Interviewer: What surface does this nanobody cover on its target, the bacterial DNA repair protein methylated-DNA--protein-cysteine methyltransferase?

The target sequence is: MFRSKKIQTPLGEMLAIKSEKGLCMLEFFDGKSTEKQLKEIENLGEILEKDDEILNRLETELNNYFKGNLKEFTIPLDLIGTDFQKKVWNELIKIPFGETRSYKDQSIAVGDLLAIRAVANANGKNKIAIVVPCHRVIGSDGSLTGYAGGKKRKQFLLELESKQLNLF

The starting nanobody is: EVQLVESGGGLVQAGGSLRLFCAASGFSVDDYSMAWLRQAPGKRREWVALIWVTGITEYADSVKDRFTISRDNAKNTVSLQMNSLKPEDTAIYFCARIWLPEITLWGQGTQVTVSS

The predicted pose of the binder on its target:
């Protein structure tokens, strides 16, 4: 049912899991939510660590992303969550490479300005790091809080996506 | 109060080594990506080394395997170890602080002169 792959990245080892429909989890092994998210998927079906064409393509796209050579992922996604969570995550996907959005603007894009805390909570429940770009949502003052992989990883991803850091 | 101060420059013979230091005040070097740049006489300023906020390092091809950038959070410094120095490494070396997507702070620079 589910297949998994361990993927080495400059930010650390990540666990990728796909269903028959697409990628449903991509997280750092040392992430605070990773064990809980893994258990959620295990409750839905058996996970097999086995060669998979989609997961191999994800590894290639991640390598290109970290080199600055890929701006859009093409991996099919299977977003597993509530209807509200999926609405938030689908709005994240619309944020382009190298751009950011405030939590307030994210709430407006979701269509519920008064639900900023609920949107932020759903944002933090994203199981598909990087590909669903929750790192692109920041505080209105530019603060980099609220990333499951940690503040430094969020900062790295944002700086990598910036053309001003083409230093070499 | 927020500043970067470079030190450790000087005259050294080709093949020698030198260690530059960049002391930060008013902020923590642990919170930023940091870089060394250099400018030789009559040349454009060029990037030398980068240490990302995560600790990942990158180097210009001309200094790769000879230079090492590092961070000391306890002393709030960034350093550049320069080995196997060549006359073409002669330049003023600048420390810089980076915050999305800009260089937000520069030091005054320290002169490195490599004699043949």

Designer: It covers the target's C-terminal helical stretch, from about K151 to F168, and nearby loop residues P10, L11 and L144. The patch mixes hydrophobic side chains with charges such as K152 and E159. Numbering is sequential along each chain, not by an antibody scheme. All structures and outcomes here come from computation rather than measurement.

Interviewer: Each trial changes the parent sequence, the best nanobody so far. What does W52R do in CDR2?

Designer: Predicted affinity falls. The tryptophan lies against target F156, E159, L160 and L165. Arginine keeps F156 and forms a salt bridge with E159, but loses both leucines, and binder D31 loses its backbone hydrogen bond to target Q155. The charge pair apparently cannot replace an aromatic ring.

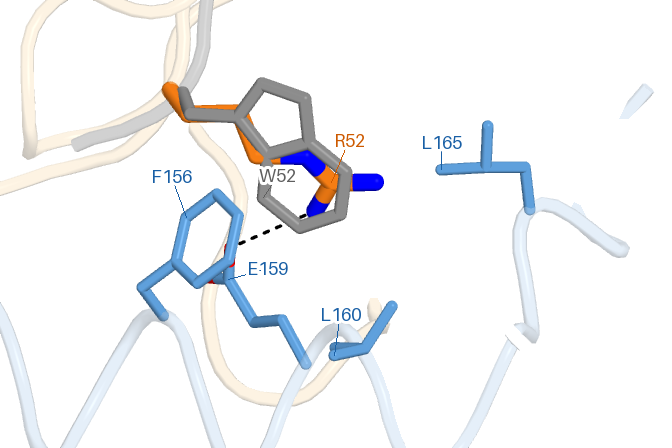
W52R beside target F156, E159, L160 and L165, with the old side chain gray, the new one orange and the target's residues blue. Only one of the repeated predictions is pictured each time, with dashes for its possible hydrogen bonds; some don't hold up in repeat predictions, and the text doesn't count them.

Interviewer: And W99H, in CDR3?

Designer: It is expected to hurt. Tryptophan rests on target L144 and Q155, whereas histidine only grazes Q155 and E159. The smaller, more polar ring probably cannot fill the space.

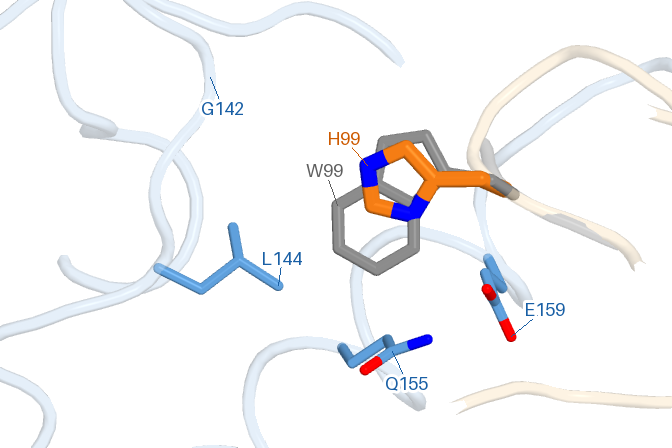
W99H with target G142, L144, Q155 and E159.

Interviewer: What about W52V/I56Y, both in CDR2?

Designer: Predicted affinity falls sharply, and the nanobody cannot be placed reliably. Valine removes the ring beside target F156, while tyrosine adds bulk where isoleucine meets target P10 and F156. Either could be responsible.

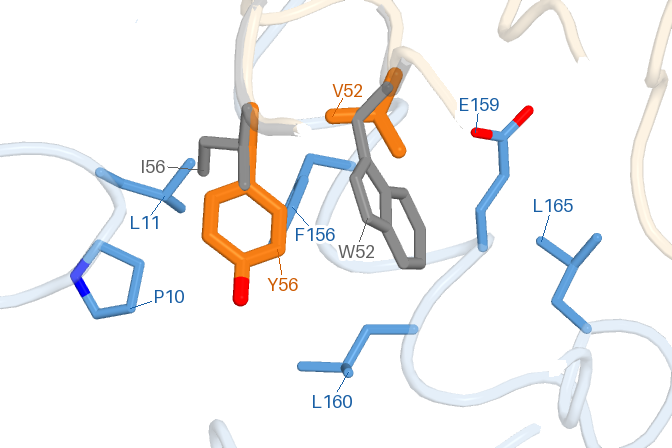
W52V/I56Y laid onto the earlier design's pose, with target P10, L11, F156, E159, L160 and L165.

Interviewer: How does D30Y/W99N fare?

Designer: It is expected to hurt badly, with no dependable binding arrangement. The pair removes both the CDR1 aspartate that forms a salt bridge with target K152 and the ring that covers target L144.

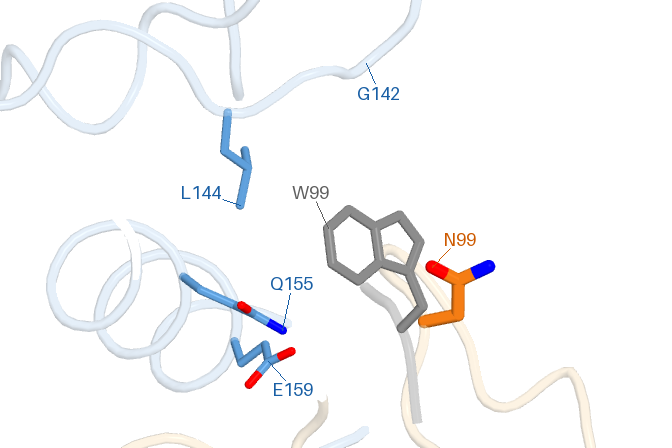
W99N with target G142, L144, Q155 and E159.

Interviewer: And W99D alone?

Designer: Predicted affinity falls. Position 99 gains a backbone hydrogen bond to target Q164 but gives up L144 and Q155. As with histidine, the likely cost is lost packing.

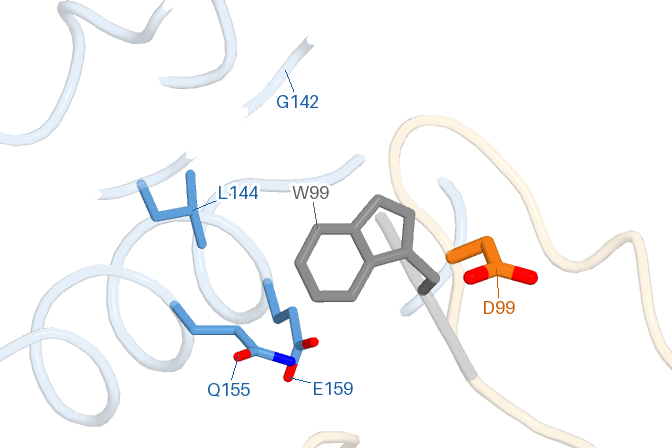
W99D with target G142, L144, Q155 and E159.

Interviewer: What happens with W52Y/T54V in CDR2?

Designer: Predicted affinity rises, and this becomes the parent sequence. Tyrosine keeps target F156 and E159, though the contacts with L160 and L165 go, as does binder D31's hydrogen bond. Valine touches the same target residues as threonine: L11, K152 and F156. A methyl in place of a hydroxyl may suit those greasy surroundings, but the contacts show no clear gain, and neither change can be credited alone.

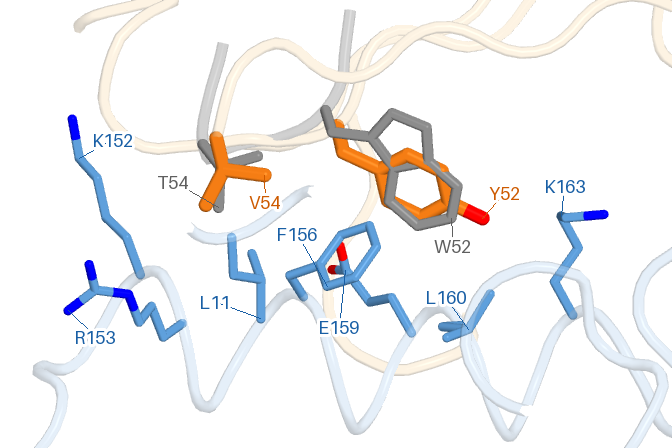
W52Y/T54V with target L11, K152, R153, F156, E159, L160 and K163.

Interviewer: What does D30W/V53Q do?

Designer: It is expected to hurt greatly, and the complex becomes uncertain. In the parent sequence, D30 holds target K152 by a salt bridge and a backbone hydrogen bond, while V53 in CDR2 nestles against K152 and Q155. Losing the charge, adding bulk or making position 53 polar could each disturb this corner.

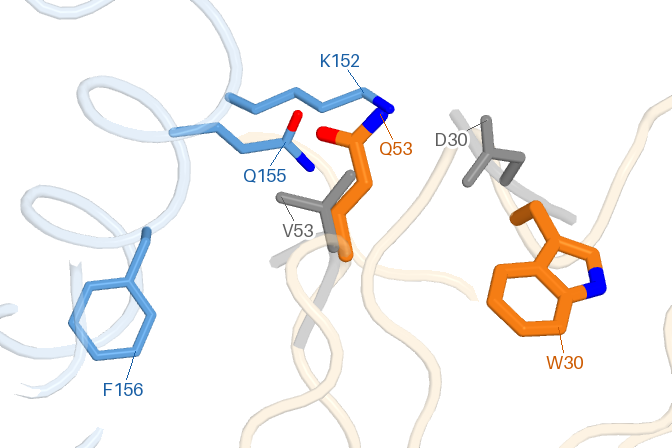
D30W/V53Q with target K152, Q155 and F156.

Interviewer: And I56P?

Designer: Predicted affinity falls. Proline retains target F156 but loses P10, and binder L100 stops leaning on target E159. Proline reaches less far than isoleucine and may also constrain CDR2.

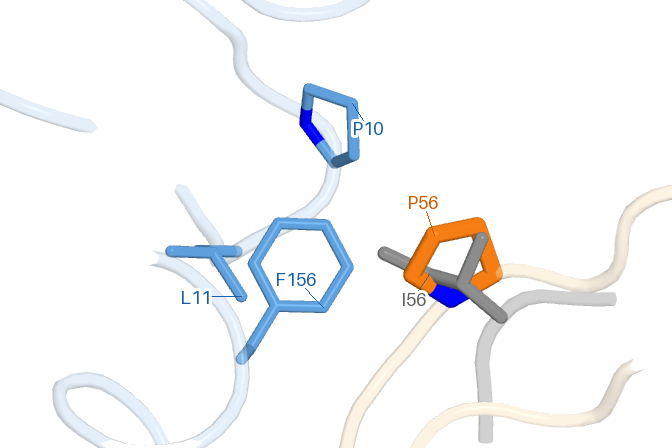
I56P with target P10, L11 and F156.

Interviewer: What about P101G in CDR3?

Designer: That is expected to help, and it is carried forward. Proline rests against target S162, while glycine makes a backbone hydrogen bond to target Q164. Binder D31 regains its bond to target Q155, although binder L100 loses its packing with E159. Glycine adds flexibility and a backbone NH, which may let the loop settle better.

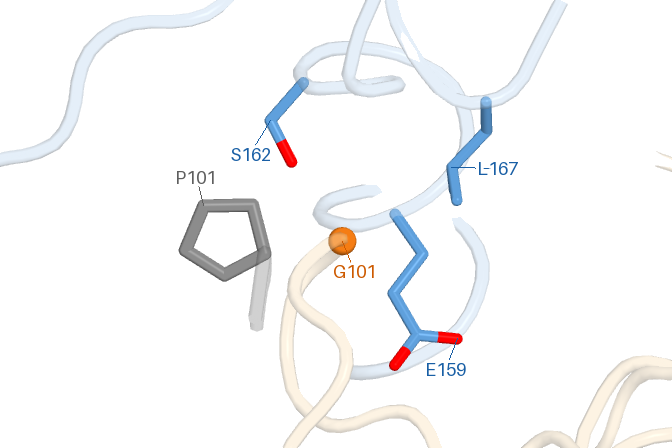
P101G with target E159, S162 and L167.

Interviewer: How about Y52M/W99Q?

Designer: Predicted affinity drops steeply, and no trustworthy pose emerges. Flexible chains replace the rings against target F156 and L144, so two broad packing surfaces are probably lost at once.

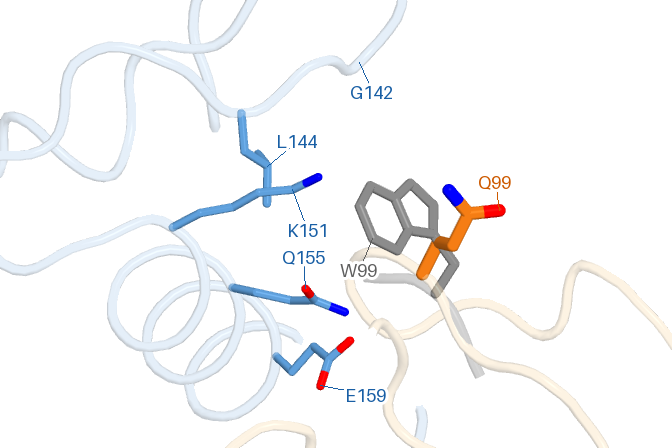
W99Q with target G142, L144, K151, Q155 and E159.

Interviewer: And E58R/Y59F, at the end of CDR2?

Designer: Predicted affinity rises, so both changes join the parent sequence. Glutamate's salt bridge with target K163 goes, but arginine hydrogen-bonds to the backbone of target L165 and F168 and lies against F168. Position 59, previously without steady contact, now brushes F168. Binder L50 gains target L165, while binder W47 loses L167. Arginine's long, hydrogen-donating side chain plausibly suits the target's tail, though this trial does not separate the changes.

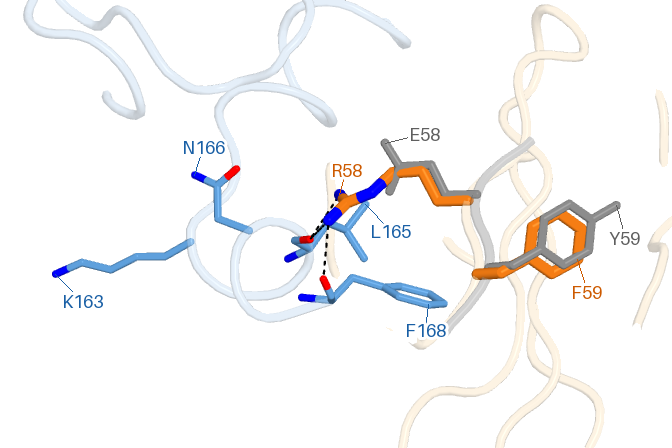
E58R/Y59F with target K163, L165, N166 and F168.

Interviewer: What does Y52R/R58E do?

Designer: It is expected to hurt considerably. Arginine at 52 touches only target F156, with no salt bridge to E159 this time. Glutamate at 58 loses the bonds to the tail and only skims F168. Binder W47 regains target L167, apparently too little to compensate.

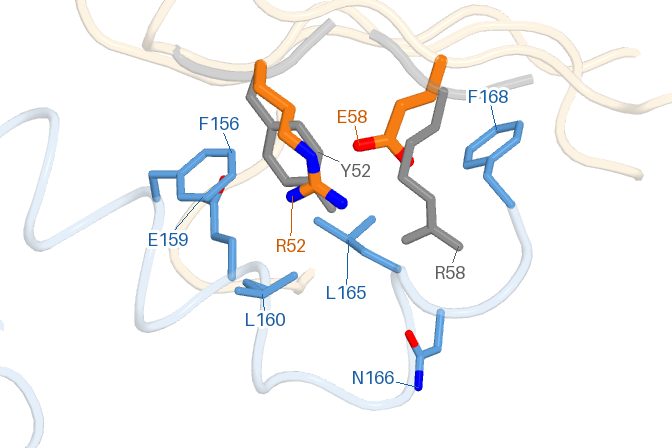
Y52R/R58E with target F156, E159, L160, L165, N166 and F168.

Interviewer: And V53P/V54F?

Designer: There is a large fall in predicted affinity. Proline keeps valine's contacts with target K152 and Q155. Phenylalanine keeps target L11 and K152 but trades F156 for R153. The ring may be too big for its niche, or proline may strain the loop.

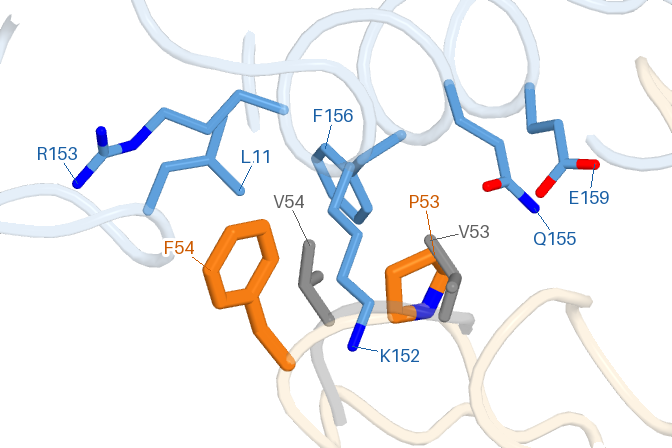
V53P/V54F with target L11, K152, R153, Q155, F156 and E159.

Interviewer: What about F59L/L100A?

Designer: The pair is expected to hurt. Position 59 still just brushes target F168. Alanine at 100 keeps the backbone hydrogen bond to target E159 but loses leucine's packing with L144 and L158, a plausible cost. Binder L50 also loses target L165. New contacts, from binder W99 to target K151 and binder G101 to target S162, do not seem to make up the difference.

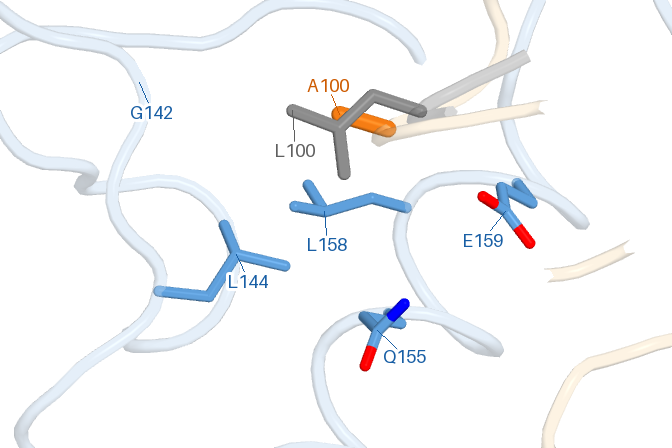
L100A with target G142, L144, Q155, L158 and E159.

Interviewer: How does S33E/L50F fare?

Designer: Predicted affinity falls a long way. Serine in CDR1 hydrogen-bonds to target E159, whereas glutamate bonds to Q155 and brings its negative charge close to E159, probably causing repulsion. Phenylalanine in CDR2 meets E159 instead of target L165 and F168. Binder D30 and R58 also lose hydrogen bonds, suggesting a wider shift.

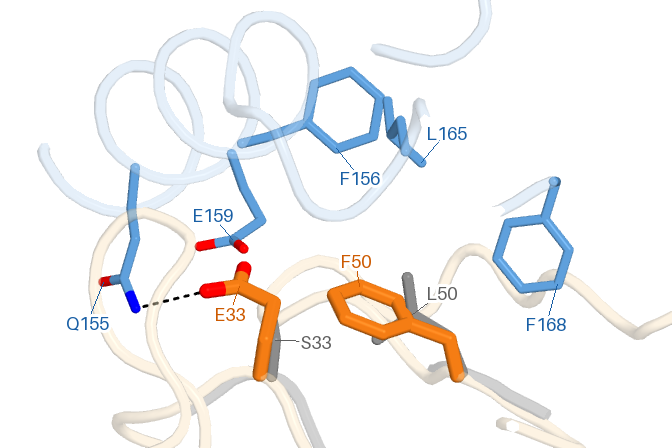
S33E/L50F with target Q155, F156, E159, L165 and F168.

Interviewer: And D30E/I56F?

Designer: It is expected to hurt. Glutamate preserves both the salt bridge and the backbone hydrogen bond with target K152. Phenylalanine, like proline earlier, keeps target F156 but loses P10. That points toward position 56, without clearing the longer acid.

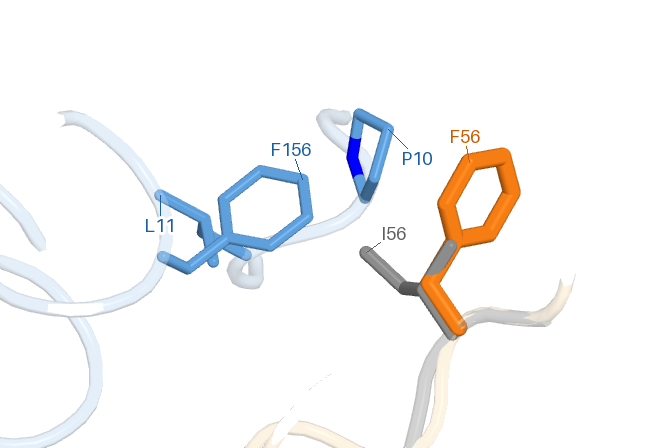
I56F with target P10, L11 and F156.

Interviewer: What happens with D30N/S33N?

Designer: Predicted affinity falls markedly. Asparagine at 30 hydrogen-bonds to target K152 but cannot form a salt bridge. At 33 it loses serine's bond to target E159, only grazing that residue and Q155. Binder R58 loses its bond to target L165, while binder W47 picks up L167. Charge at 30 and small size at 33 may both matter.

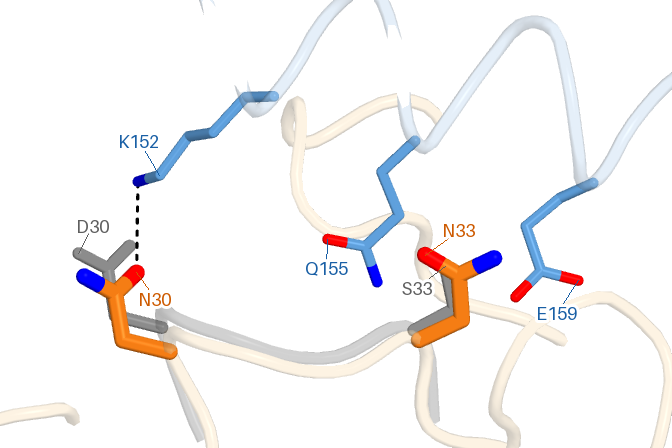
D30N/S33N with target K152, Q155 and E159.

Interviewer: And Y52F?

Designer: Predicted affinity is essentially unchanged, so the parent sequence keeps tyrosine. Phenylalanine covers the same target residues, F156 and E159, suggesting that the ring matters more than the hydroxyl. Binder R58 loses its hydrogen bonds to the tail at no apparent cost, so those bonds may not be essential.

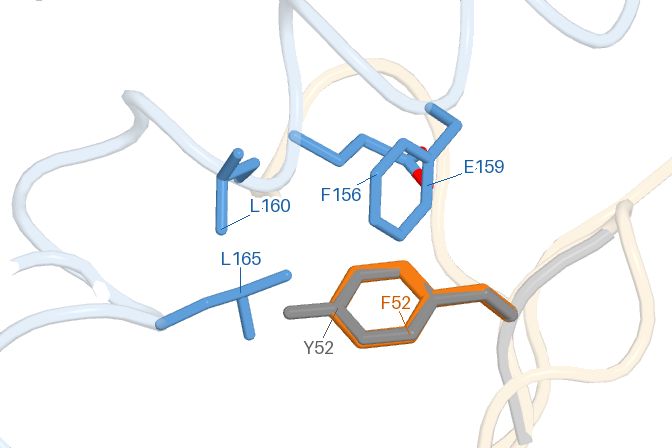
Y52F with target F156, E159, L160 and L165.

Interviewer: Which design comes out best overall?

Designer: The one carrying W52Y/T54V/E58R/Y59F/P101G. Its predicted affinity is far higher than the start's, and its interface is modelled with confidence.

Its sequence is: EVQLVESGGGLVQAGGSLRLFCAASGFSVDDYSMAWLRQAPGKRREWVALIYVVGITRFADSVKDRFTISRDNAKNTVSLQMNSLKPEDTAIYFCARIWLGEITLWGQGTQVTVSS

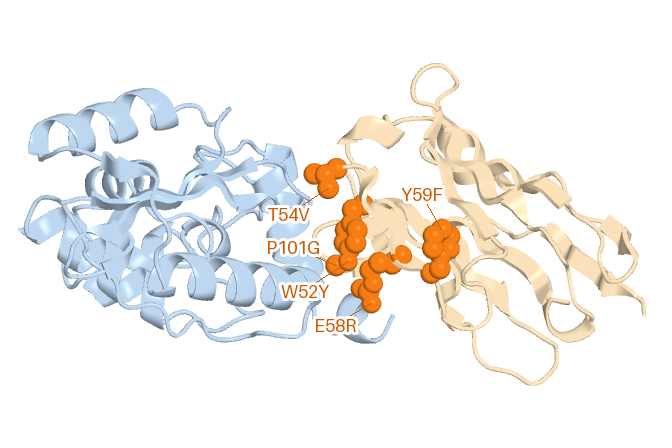
The final complex, with the target pale blue, the binder pale orange and side chains that differ from the start as orange spheres.

Interviewer: So what does this target want from a binder?

Designer: The predictions favor a hydrophobic core with well-placed polar partners around it. The core has tyrosine or phenylalanine at binder position 52 against target F156 and E159, tryptophan at 99 over L144 and Q155, and isoleucine at 56 reaching P10. Glycine is preferred to proline at 101, where the final model has its backbone bonding to target E159.

Other preferences rest on paired changes and are less certain. They include compact valines at 53 and 54, leucine at 100 against target L144 and L158, and leucine at 50 and arginine at 58 along the target's tail. In CDR1, the predictions favor aspartate at 30 for target K152 and serine at 33 for E159.

They argue against arginine or non-aromatic replacements at 52, smaller polar residues at 99, and proline at 56. Bulky rings at 50, 54 and 56, and an acid at 33 facing target E159, also look best avoided.